# Designing a minibinder against a HAD family hydrolase

The target is a HAD family hydrolase from Bacillales.

Target sequence: MIKAVIFDFDGTIVDTESLWYEVFKQILSEDYGFELGLEDFAKGIGTTDDILFNYIDSKLGIQINRESVQEKTEKAFQSQRDILILREGIQDLIEKCIEKGLKLGVASSSGREWVKHYLDHFGIEGHFQTIKTKEDVEKVKPDPALYIKALEEMGVEPEESLAIEDSVNGSIAAVQAGMHCAAVPNDVTHFLSFHEKVMRYKAFSEIPIDELIMGQGES

Starting binder sequence: GARQAAFNRAQALLDEMNAIPDYEALTEEELEGHIAEILYELVDNADFASSDDPAERSVWMQLFAIYNELSVILYEKREEREARNR

Modelled complex:
Amino acid sequence: MIKAVIFDFDGTIVDTESLWYEVFKQILSEDYGFELGLEDFAKGIGTTDDILFNYIDSKLGIQINRESVQEKTEKAFQSQRDILILREGIQDLIEKCIEKGLKLGVASSSGREWVKHYLDHFGIEGHFQTIKTKEDVEKVKPDPALYIKALEEMGVEPEESLAIEDSVNGSIAAVQAGMHCAAVPNDVTHFLSFHEKVMRYKAFSEIPIDELIMGQGES
Amino acid sequence: GARQAAFNRAQALLDEMNAIPDYEALTEEELEGHIAEILYELVDNADFASSDDPAERSVWMQLFAIYNELSVILYEKREEREARNR
């Protein structure tokens, strides 16, 4: 029986991962003639850029200029950040959770300014009782601290709450916090396997909120 | 102690995975087994990911990269099998 829902931000509320893929694909094609596949990019999700760059170096037989690629991709990402929109179905899910009287929160490995900028831009910041970001913790996901601090501020127990995630790192954090976890992968993360405790859905609309509120199979 | 034992276990798994010459040659059942084993270590040692000890961070990140790679391979094999069975 859930009383609260805590949303991941990047890749979940807003599909930042697809934009990162497109900017890496563009820069690597332009500077090295390397055609980055979505599957190749997915192999590096939740790891460091060095994992991806080691793969590219190996394929090309050279050492690419990593600082140049990182600088160019960051610049390209920031120049296109205004095209980012809410993932399909997120608004409806948030509205349904509000209608059902659930407490809402955000737990993000990203910075507070970044997260609050978009929540304010989309007009949804006011719905969230708590917003926990990298500044609130010593360790980000997969460490559970972001979720634990959100739960503490909301005054709910982990087993009374549902995490909404798109990523393996985030789902590990939610499981470690003792929460229920629903994963709705995006175009980048849909290749990946998830922990057996994670409930995987193709769309936010498929998450059975009413059943989770009633504690289906828990009474 | 317990943290060193957890690190040694994770390192041994990493060494085991690195010894496999071709992940593409693994069967779906073998991939599923390795994915589950690695995920157990990733969850059990989640605090290694941002540990102050670079060795702990490195082992966790390398296991996660392998986990991702195996996951992609498994996904592709399942897609190919389903396409053949149509």
């Amino acid at each position: 029986m859930i009383k609260a829902v805590i949303f991941d931000f990047d890749g979940t509320i807003v599909d930042t991962e697809s934009l990162w893929y497109e900017v890496f694909k563009q820069i690597l094609s332009e500077d090295y003639g390397f055609e980055l596949g979505l599957e190749d990019f997915a192999k590096g999700i939740g790891t460091t850029d060095d994992i991806l760059f080691n793969y590219i170096d190996s394929k090309l037989g050279i050492q690419i200029n990593r600082e140049s690629v990182q600088e160019k991709t960051e610049k390209a990402f920031q120049s296109q950040r205004d095209i980012l929109i809410l993932r399909e179905g997120i608004q409806d899910l948030i509205e349904k959770c509000i209608e059902k009287g659930l407490k809402l929160g955000v737990a993000s490995s990203s910075g507070r300014e970044w997260v609050k900028h978009y929540l304010d831009h989309f007009g949804i910041e006011g719905h969230f009782q708590t917003i926990k970001t990298k500044e609130d913790v010593e360790k980000v996901k997969p460490d559970p601290a972001l979720y634990i601090k959100a739960l503490e501020e909301m005054g709910v127990e982990p087993e009374e709450s549902l995490a909404i995630e798109d990523s393996v790192n985030g789902s590990i954090a939610a499981v470690q916090a003792g929460m229920h976890c629903a994963a709705v992968p995006n175009d980048v993360t849909h290749f990946l396997s998830f922990h057996e405790k994670v409930m995987r859905y193709k769309a936010f609309s498929e998450i059975p909120i009413d059943e989770l509120i009633m504690g289906q199979g828990e009474s | 102690g317990a943290r060193q034992a957890a690190f040694n276990r994770a390192q041994a798994l990493l060494d085991e995975m690195n010894a496999i010459p071709d992940y593409e040659a693994l069967t779906e059942e073998e991939l599923e087994g390795h994915i589950a084993e690695i995920l157990y270590e990733l969850v059990d040692n989640a605090d290694f990911a941002s540990s102050d000890d670079p060795a702990e961070r490195s082992v966790w990140m390398q296991l996660f990269a392998i986990y991702n790679e195996l996951s992609v391979i498994l996904y592709e094999k399942r897609e190919e099998r389903e396409a053949r069975n149509r």

Every structure and binding outcome here is computed, and none has been measured.

## 1. Y67F

Relative to the starting binder, would Y67F be expected to raise or lower binding?

Prediction: Raise it, most likely. In binder helix 3, Y67 lies against target V168 and S193 and hydrogen bonds to the S193 backbone. Phenylalanine gives up that bond but keeps the packing, and binder L39 gains contact with target F194. The hydroxyl appears dispensable in this partly nonpolar spot. This variant becomes the working design.

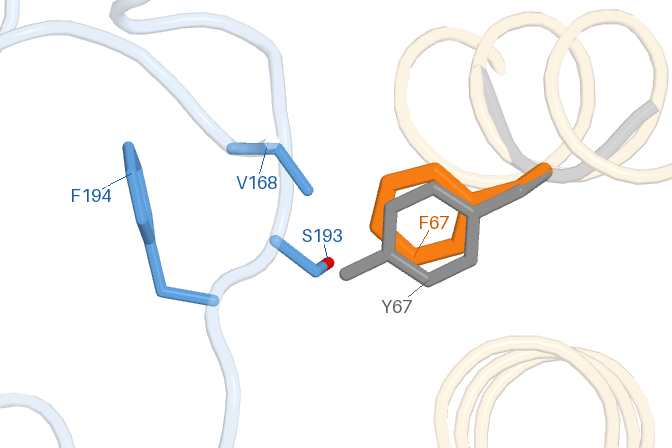
Y67F, with the old side chain in gray, the new one in orange, and target V168, S193 and F194 in blue. Dashes in these pictures mark polar contacts in a single prediction; the text counts only contacts that most of the models share.

## 2. L39F and E76K

Is the variant with L39F and E76K a stronger or weaker binder than the working design?

Prediction: A weaker one. In helix 2, F39 keeps leucine's contact with target H195 but trades F194 for V168 and I172. Nearby, binder V43 and A46 lose their packing against target H195 and Q176, respectively. In helix 3, K76 turns a like-charge pairing with target E39 into a salt bridge, which apparently cannot offset the losses. Neither swap is kept.

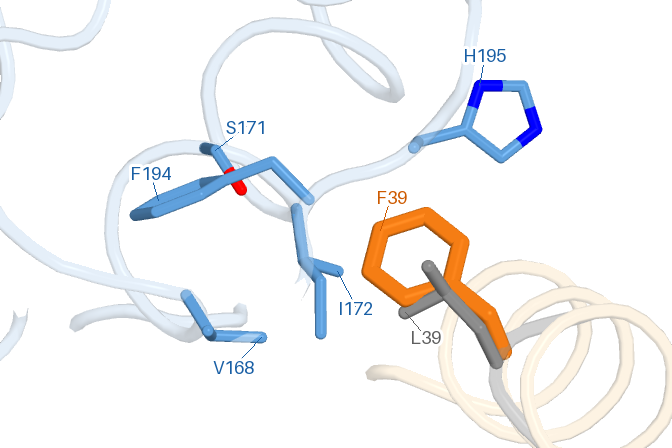
L39F beside target V168, I172, F194 and H195.

## 3. D47T

What effect does D47T have on affinity for the target?

Prediction: No discernible effect. Aspartate and threonine alike only graze target K139 and D143 from helix 2. Binder W60 gains contact with target I172, while binder V43 loses its packing and backbone hydrogen bond with target Q176, changes that may cancel. The working design keeps D47.

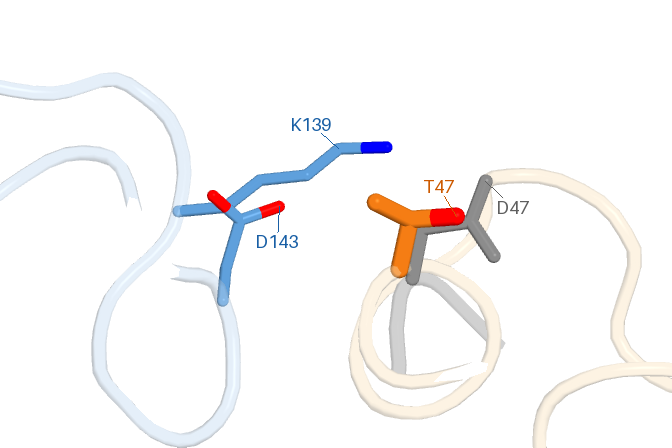
D47T beside target K139 and D143.

## 4. L39F and E76Y

In which direction do L39F and E76Y push binding?

Prediction: Downward. Y76 removes the negative charge near target E39 and rests against E39 and F191. F39 again trades target F194 for V168 and I172, with the same losses at binder V43 and A46. The repeated pattern suggests that the larger ring unsettles helix 2, although L39F is never tested alone. Both swaps are dropped.

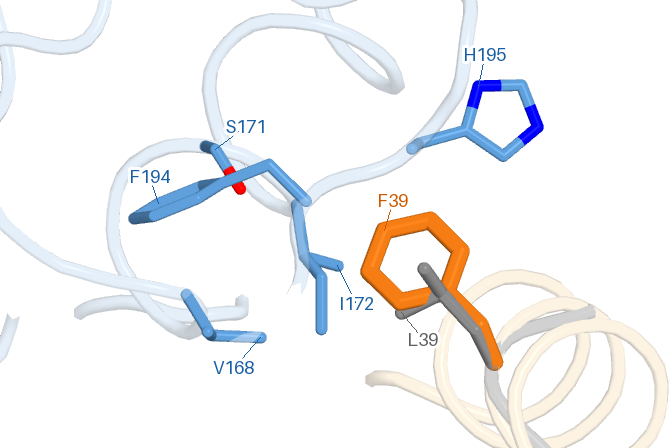
L39F among target V168, S171, I172, F194 and H195.

## 5. E69D

Does E69D leave the binder's affinity intact?

Prediction: Yes, it stays about the same. This helix 3 residue only brushes target K43, before and after the swap. Shortening a peripheral side chain while preserving its charge plausibly costs little, and a new contact between binder W60 and target I172 brings no evident benefit. E69 stays.

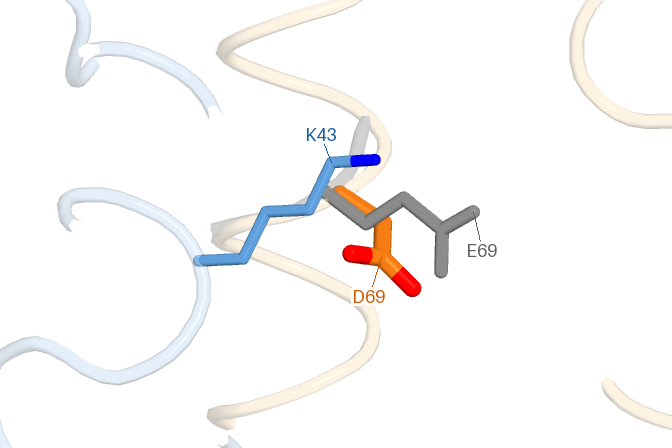
E69D beside target K43.

## 6. S50D and S51Y

Would S50D and S51Y be expected to raise or lower binding?

Prediction: Neither; binding is likely unchanged. In helix 2, D50 keeps serine's contact with target K139 and adds a hydrogen bond to the target V140 backbone. In the adjoining loop, Y51 loses serine's faint contact with K139. Binder D47 gains a salt bridge to K139 but nears the like-charged target D143, and binder A49 and W60 leave target P142. Polar gains seem to balance these costs, and neither swap is kept.

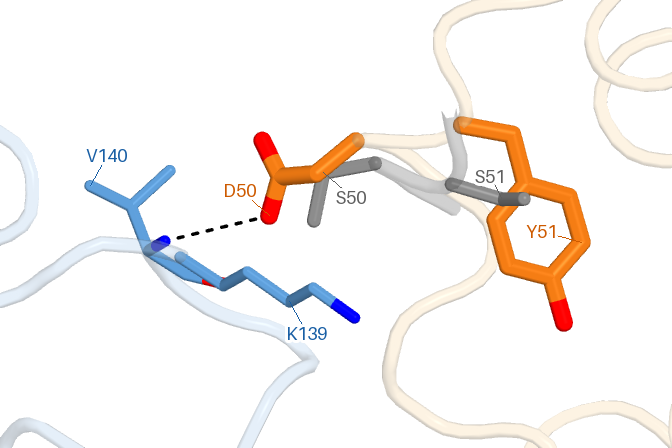
S50D and S51Y with target K139 and V140.

## 7. S71V

Which better describes the S71V variant: a stronger binder than the working design, or a weaker one?

Prediction: A much weaker one. S71, in helix 3, sits against target L192 and hydrogen bonds to the target S193 backbone. Valine touches target F191 and L192 but has no hydroxyl to make that bond. Binder N68 also loses contact with L192, and binder Y75 with target H190. Both the missing bond and the branched shape may contribute. S71 stays.

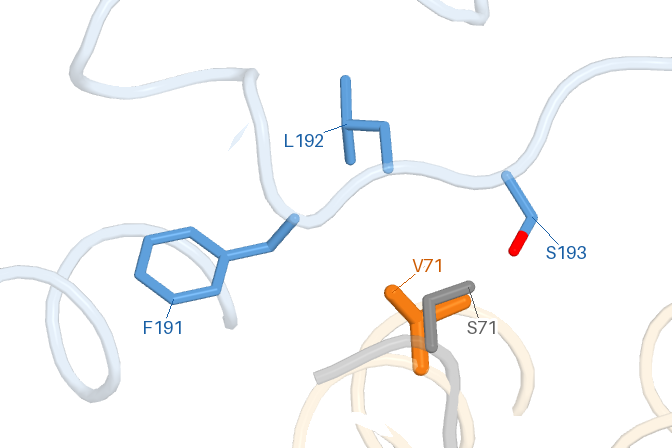
S71V beside target F191, L192 and S193.

## 8. A65G and Y75R

How do A65G and Y75R affect affinity?

Prediction: Affinity decreases. G65 lacks the methyl group that meets target I51, and glycine tends to destabilize helices. Farther along helix 3, R75 keeps contact with target F191 and hydrogen bonds to the target H190 backbone, but it loses tyrosine's packing against H190 and brings positive charge near target R200. Either swap could be responsible, and both are dropped.

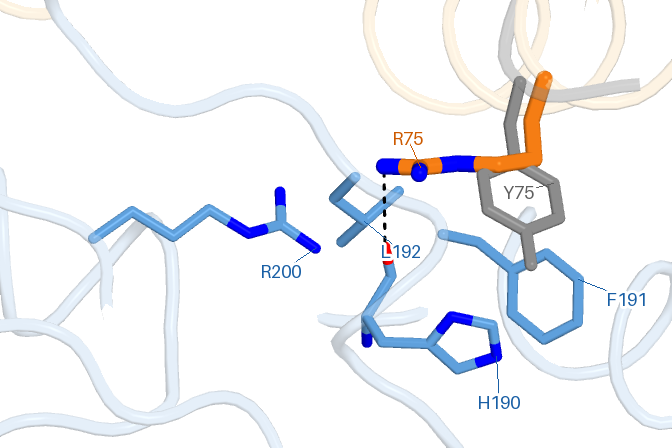
Y75R with target H190, F191, L192 and R200.

## 9. S71L

Which way does S71L move binding?

Prediction: Sharply downward. The variant yields no reliable bound structure, so its contacts cannot explain the result. Leucine is larger than serine and cannot reproduce its hydrogen bond to the target S193 backbone. Together with S71V, this suggests that the spot beside target L192 suits a small polar residue. The working design keeps S71.

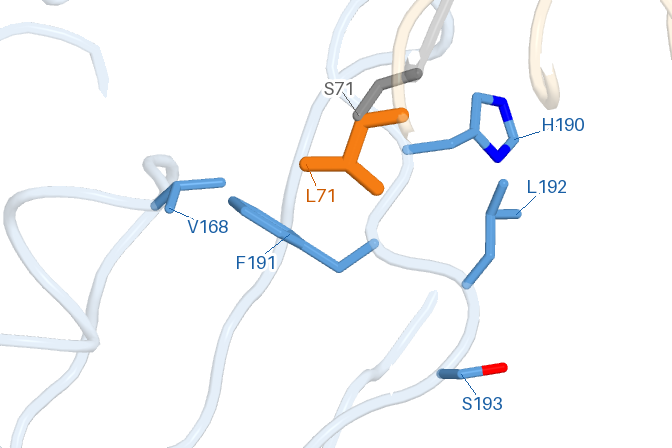
S71L with target V168, H190, F191, L192 and S193.

## 10. W60R and S71N

Do W60R and S71N leave affinity intact?

Prediction: No, it drops steeply. In helix 3, W60 lies against target P142, whereas R60 finds no lasting partner. N71 preserves serine's contact with target L192 and its bond to the S193 backbone, while helix 2 loses some packing against target H195 and Q176. Losing the aromatic ring, enlarging position 71, or both could be the cause, so keeping that hydrogen bond is not enough here. Neither swap is kept.

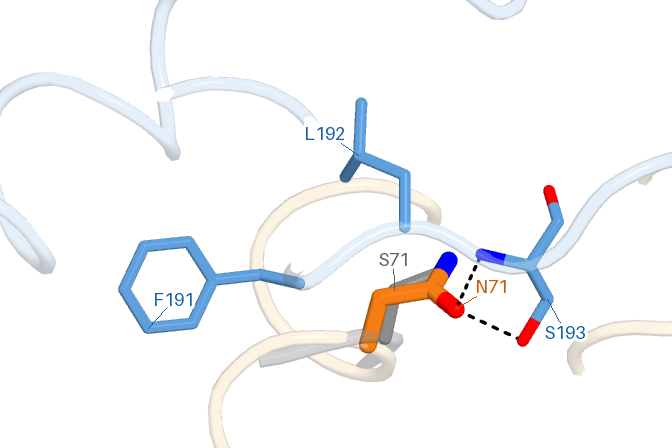
S71N beside target F191, L192 and S193.

## 11. M61A and F64H

Relative to the working design, would M61A and F64H raise or lower binding?

Prediction: Neither, most likely. In helix 3, A61 gives up most of methionine's contact with target T47. H64 stays against target G46 and T47, exchanging phenylalanine's packing with target V168 and N169 for hydrogen bonds to N169 and the G46 backbone. These bonds may compensate for the lost nonpolar contact. M61 and F64 stay.

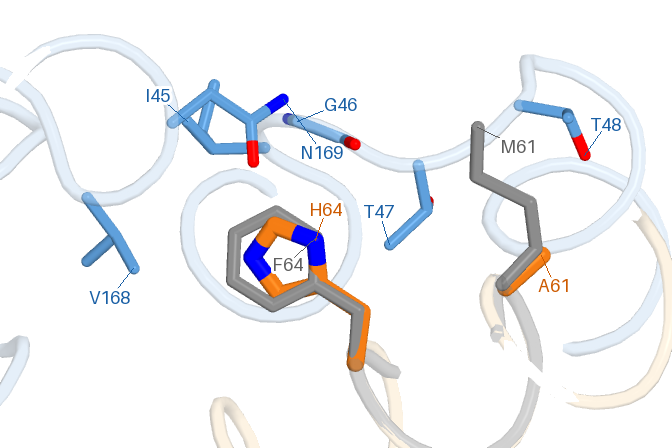
F64H and M61A with target G46, T47, V168 and N169.

## 12. F64M and A65V

Do F64M and A65V make a stronger binder or a weaker one?

Prediction: Neither; it binds about equivalently. M64 retains the ring's contacts with target T47 and V168 but not those with G46 and N169. V65 meets target I51 just as alanine does. This stretch seems to tolerate other nonpolar shapes, and the working design is unchanged.

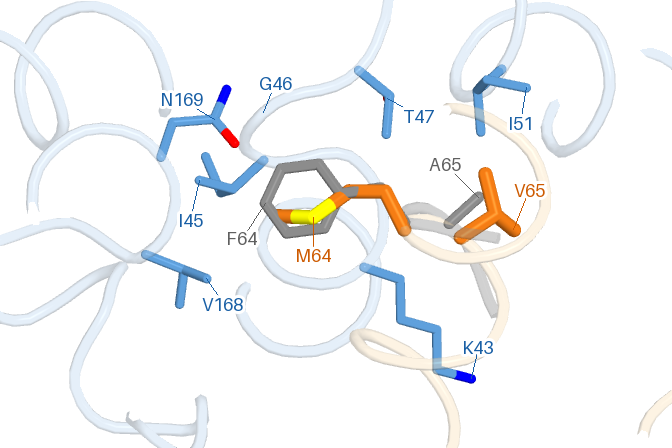
F64M and A65V with target G46, T47, I51, V168 and N169.

## 13. Y40D and V72L

What do Y40D and V72L do to affinity?

Prediction: Affinity increases. In helix 2, Y40 has no consistent partner, whereas D40 hydrogen bonds to target H195, despite lying near the like-charged target E196. In helix 3, V72 touches target E39 and K43, while the longer leucine reaches A42, K43 and F191. The new bond and broader packing plausibly outweigh losses elsewhere, such as binder A65's contact with target I51. Neither swap can be credited alone, and both join the working design.

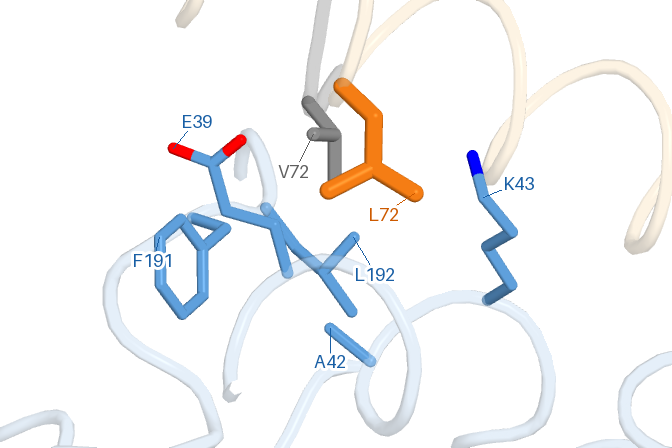
V72L among target E39, A42, K43, F191 and L192.

## 14. A46F and S51D

In which direction do A46F and S51D push binding?

Prediction: Far downward. In helix 2, A46 touches target Q176, and phenylalanine extends to target D143 and P144 as well. In the loop, D51 loses serine's glancing contact with target K139. Binder A49 and W60 come away from target P142, and binder S50 from K139. The bulky ring may displace its neighbors, though its effect cannot be separated from that of S51D. Both swaps are dropped.

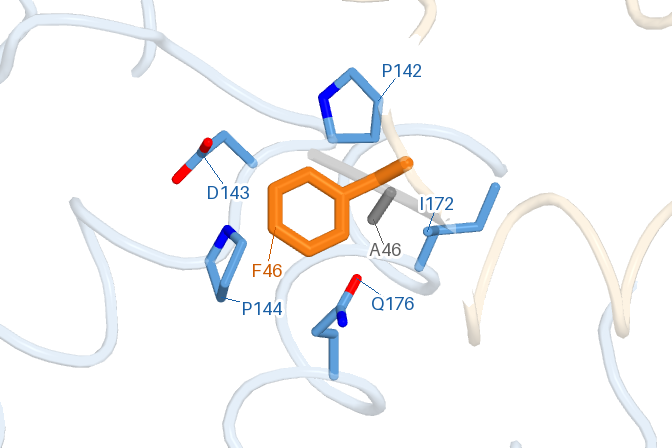
A46F with target P142, D143, P144, I172 and Q176.

## 15. F67L

Does F67L leave the working design's affinity as it is?

Prediction: No, affinity actually increases. Leucine only skims target V168 and S193, where phenylalanine rests against them. However, binder L39 gains contact with S193, and binder N68 with target K43 and L192, while binder W60 leaves target I172. As with Y67F, trimming this side chain may let its neighbors settle closer to the target. L67 is carried forward.

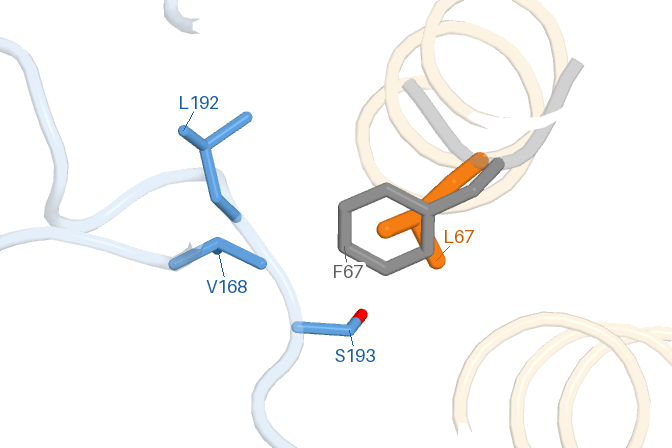
F67L beside target V168, L192 and S193.

## 16. E76R

Would E76R be expected to raise or lower binding?

Prediction: Neither; it likely leaves binding unchanged. Arginine removes the like-charge pairing with target E39 but forms no stable contact of its own. That repulsion appears to cost little, which also fits the lack of a gain in the variants carrying E76K and E76Y. E76 stays.

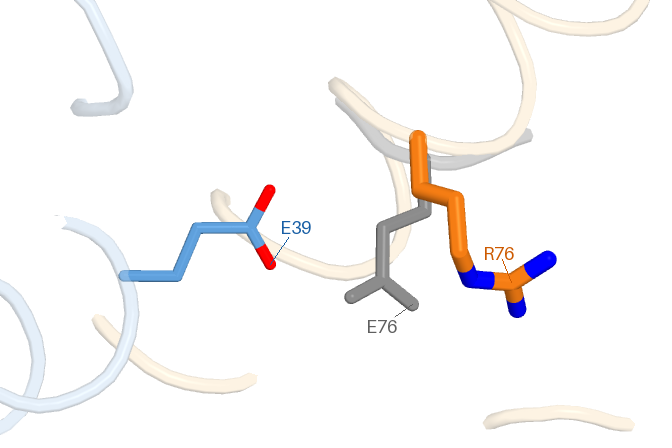
E76R with target E39.

## What does this target want from a binder?

The best design overall carries Y40D, V72L and Y67L, the last reached by way of phenylalanine. It is predicted to bind far better than the starting binder, and its interface is modelled with confidence.

Final binder sequence: GARQAAFNRAQALLDEMNAIPDYEALTEEELEGHIAEILDELVDNADFASSDDPAERSVWMQLFAILNELSLILYEKREEREARNR

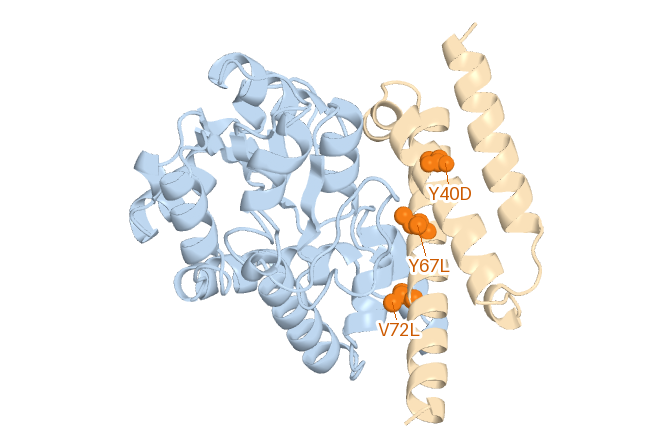
The final complex, with the target in pale blue, the binder in pale orange, and the side chains changed by Y40D, Y67L and V72L as orange spheres.

In binder helix 3, the predictions favor compact polar residues that bond to the target's backbone, surrounded by nonpolar packing. S71 bonds to target S193, and every variant replacing it fares far worse. Binder N68, never swapped, bonds to the backbone of target A42, K43 and I45. Around them, the favored residues are leucine rather than a ring at 67, leucine at 72 reaching target A42 and F191, and tyrosine at 75 against target H190 and F191. Binder W60 covers target P142, while position 64, beside target T47, accepts phenylalanine, histidine or methionine.

In helix 2, the predictions favor leucine at 39 along target S193 to H195, aspartate at 40 bonding to H195, and a small residue at 46. The unswapped binder L42 and V43 supply nonpolar contact with target I172. The preferences at 39, 40, 46, 60, 64, 72 and 75 come from paired swaps and are therefore less certain.

The predictions argue against larger nonpolar residues at 71 and, more tentatively, against phenylalanine at 39 or 46, glycine at 65, and arginine at 60 or 75. Swaps at the peripheral positions 47, 69 and 76 bring no predicted gain.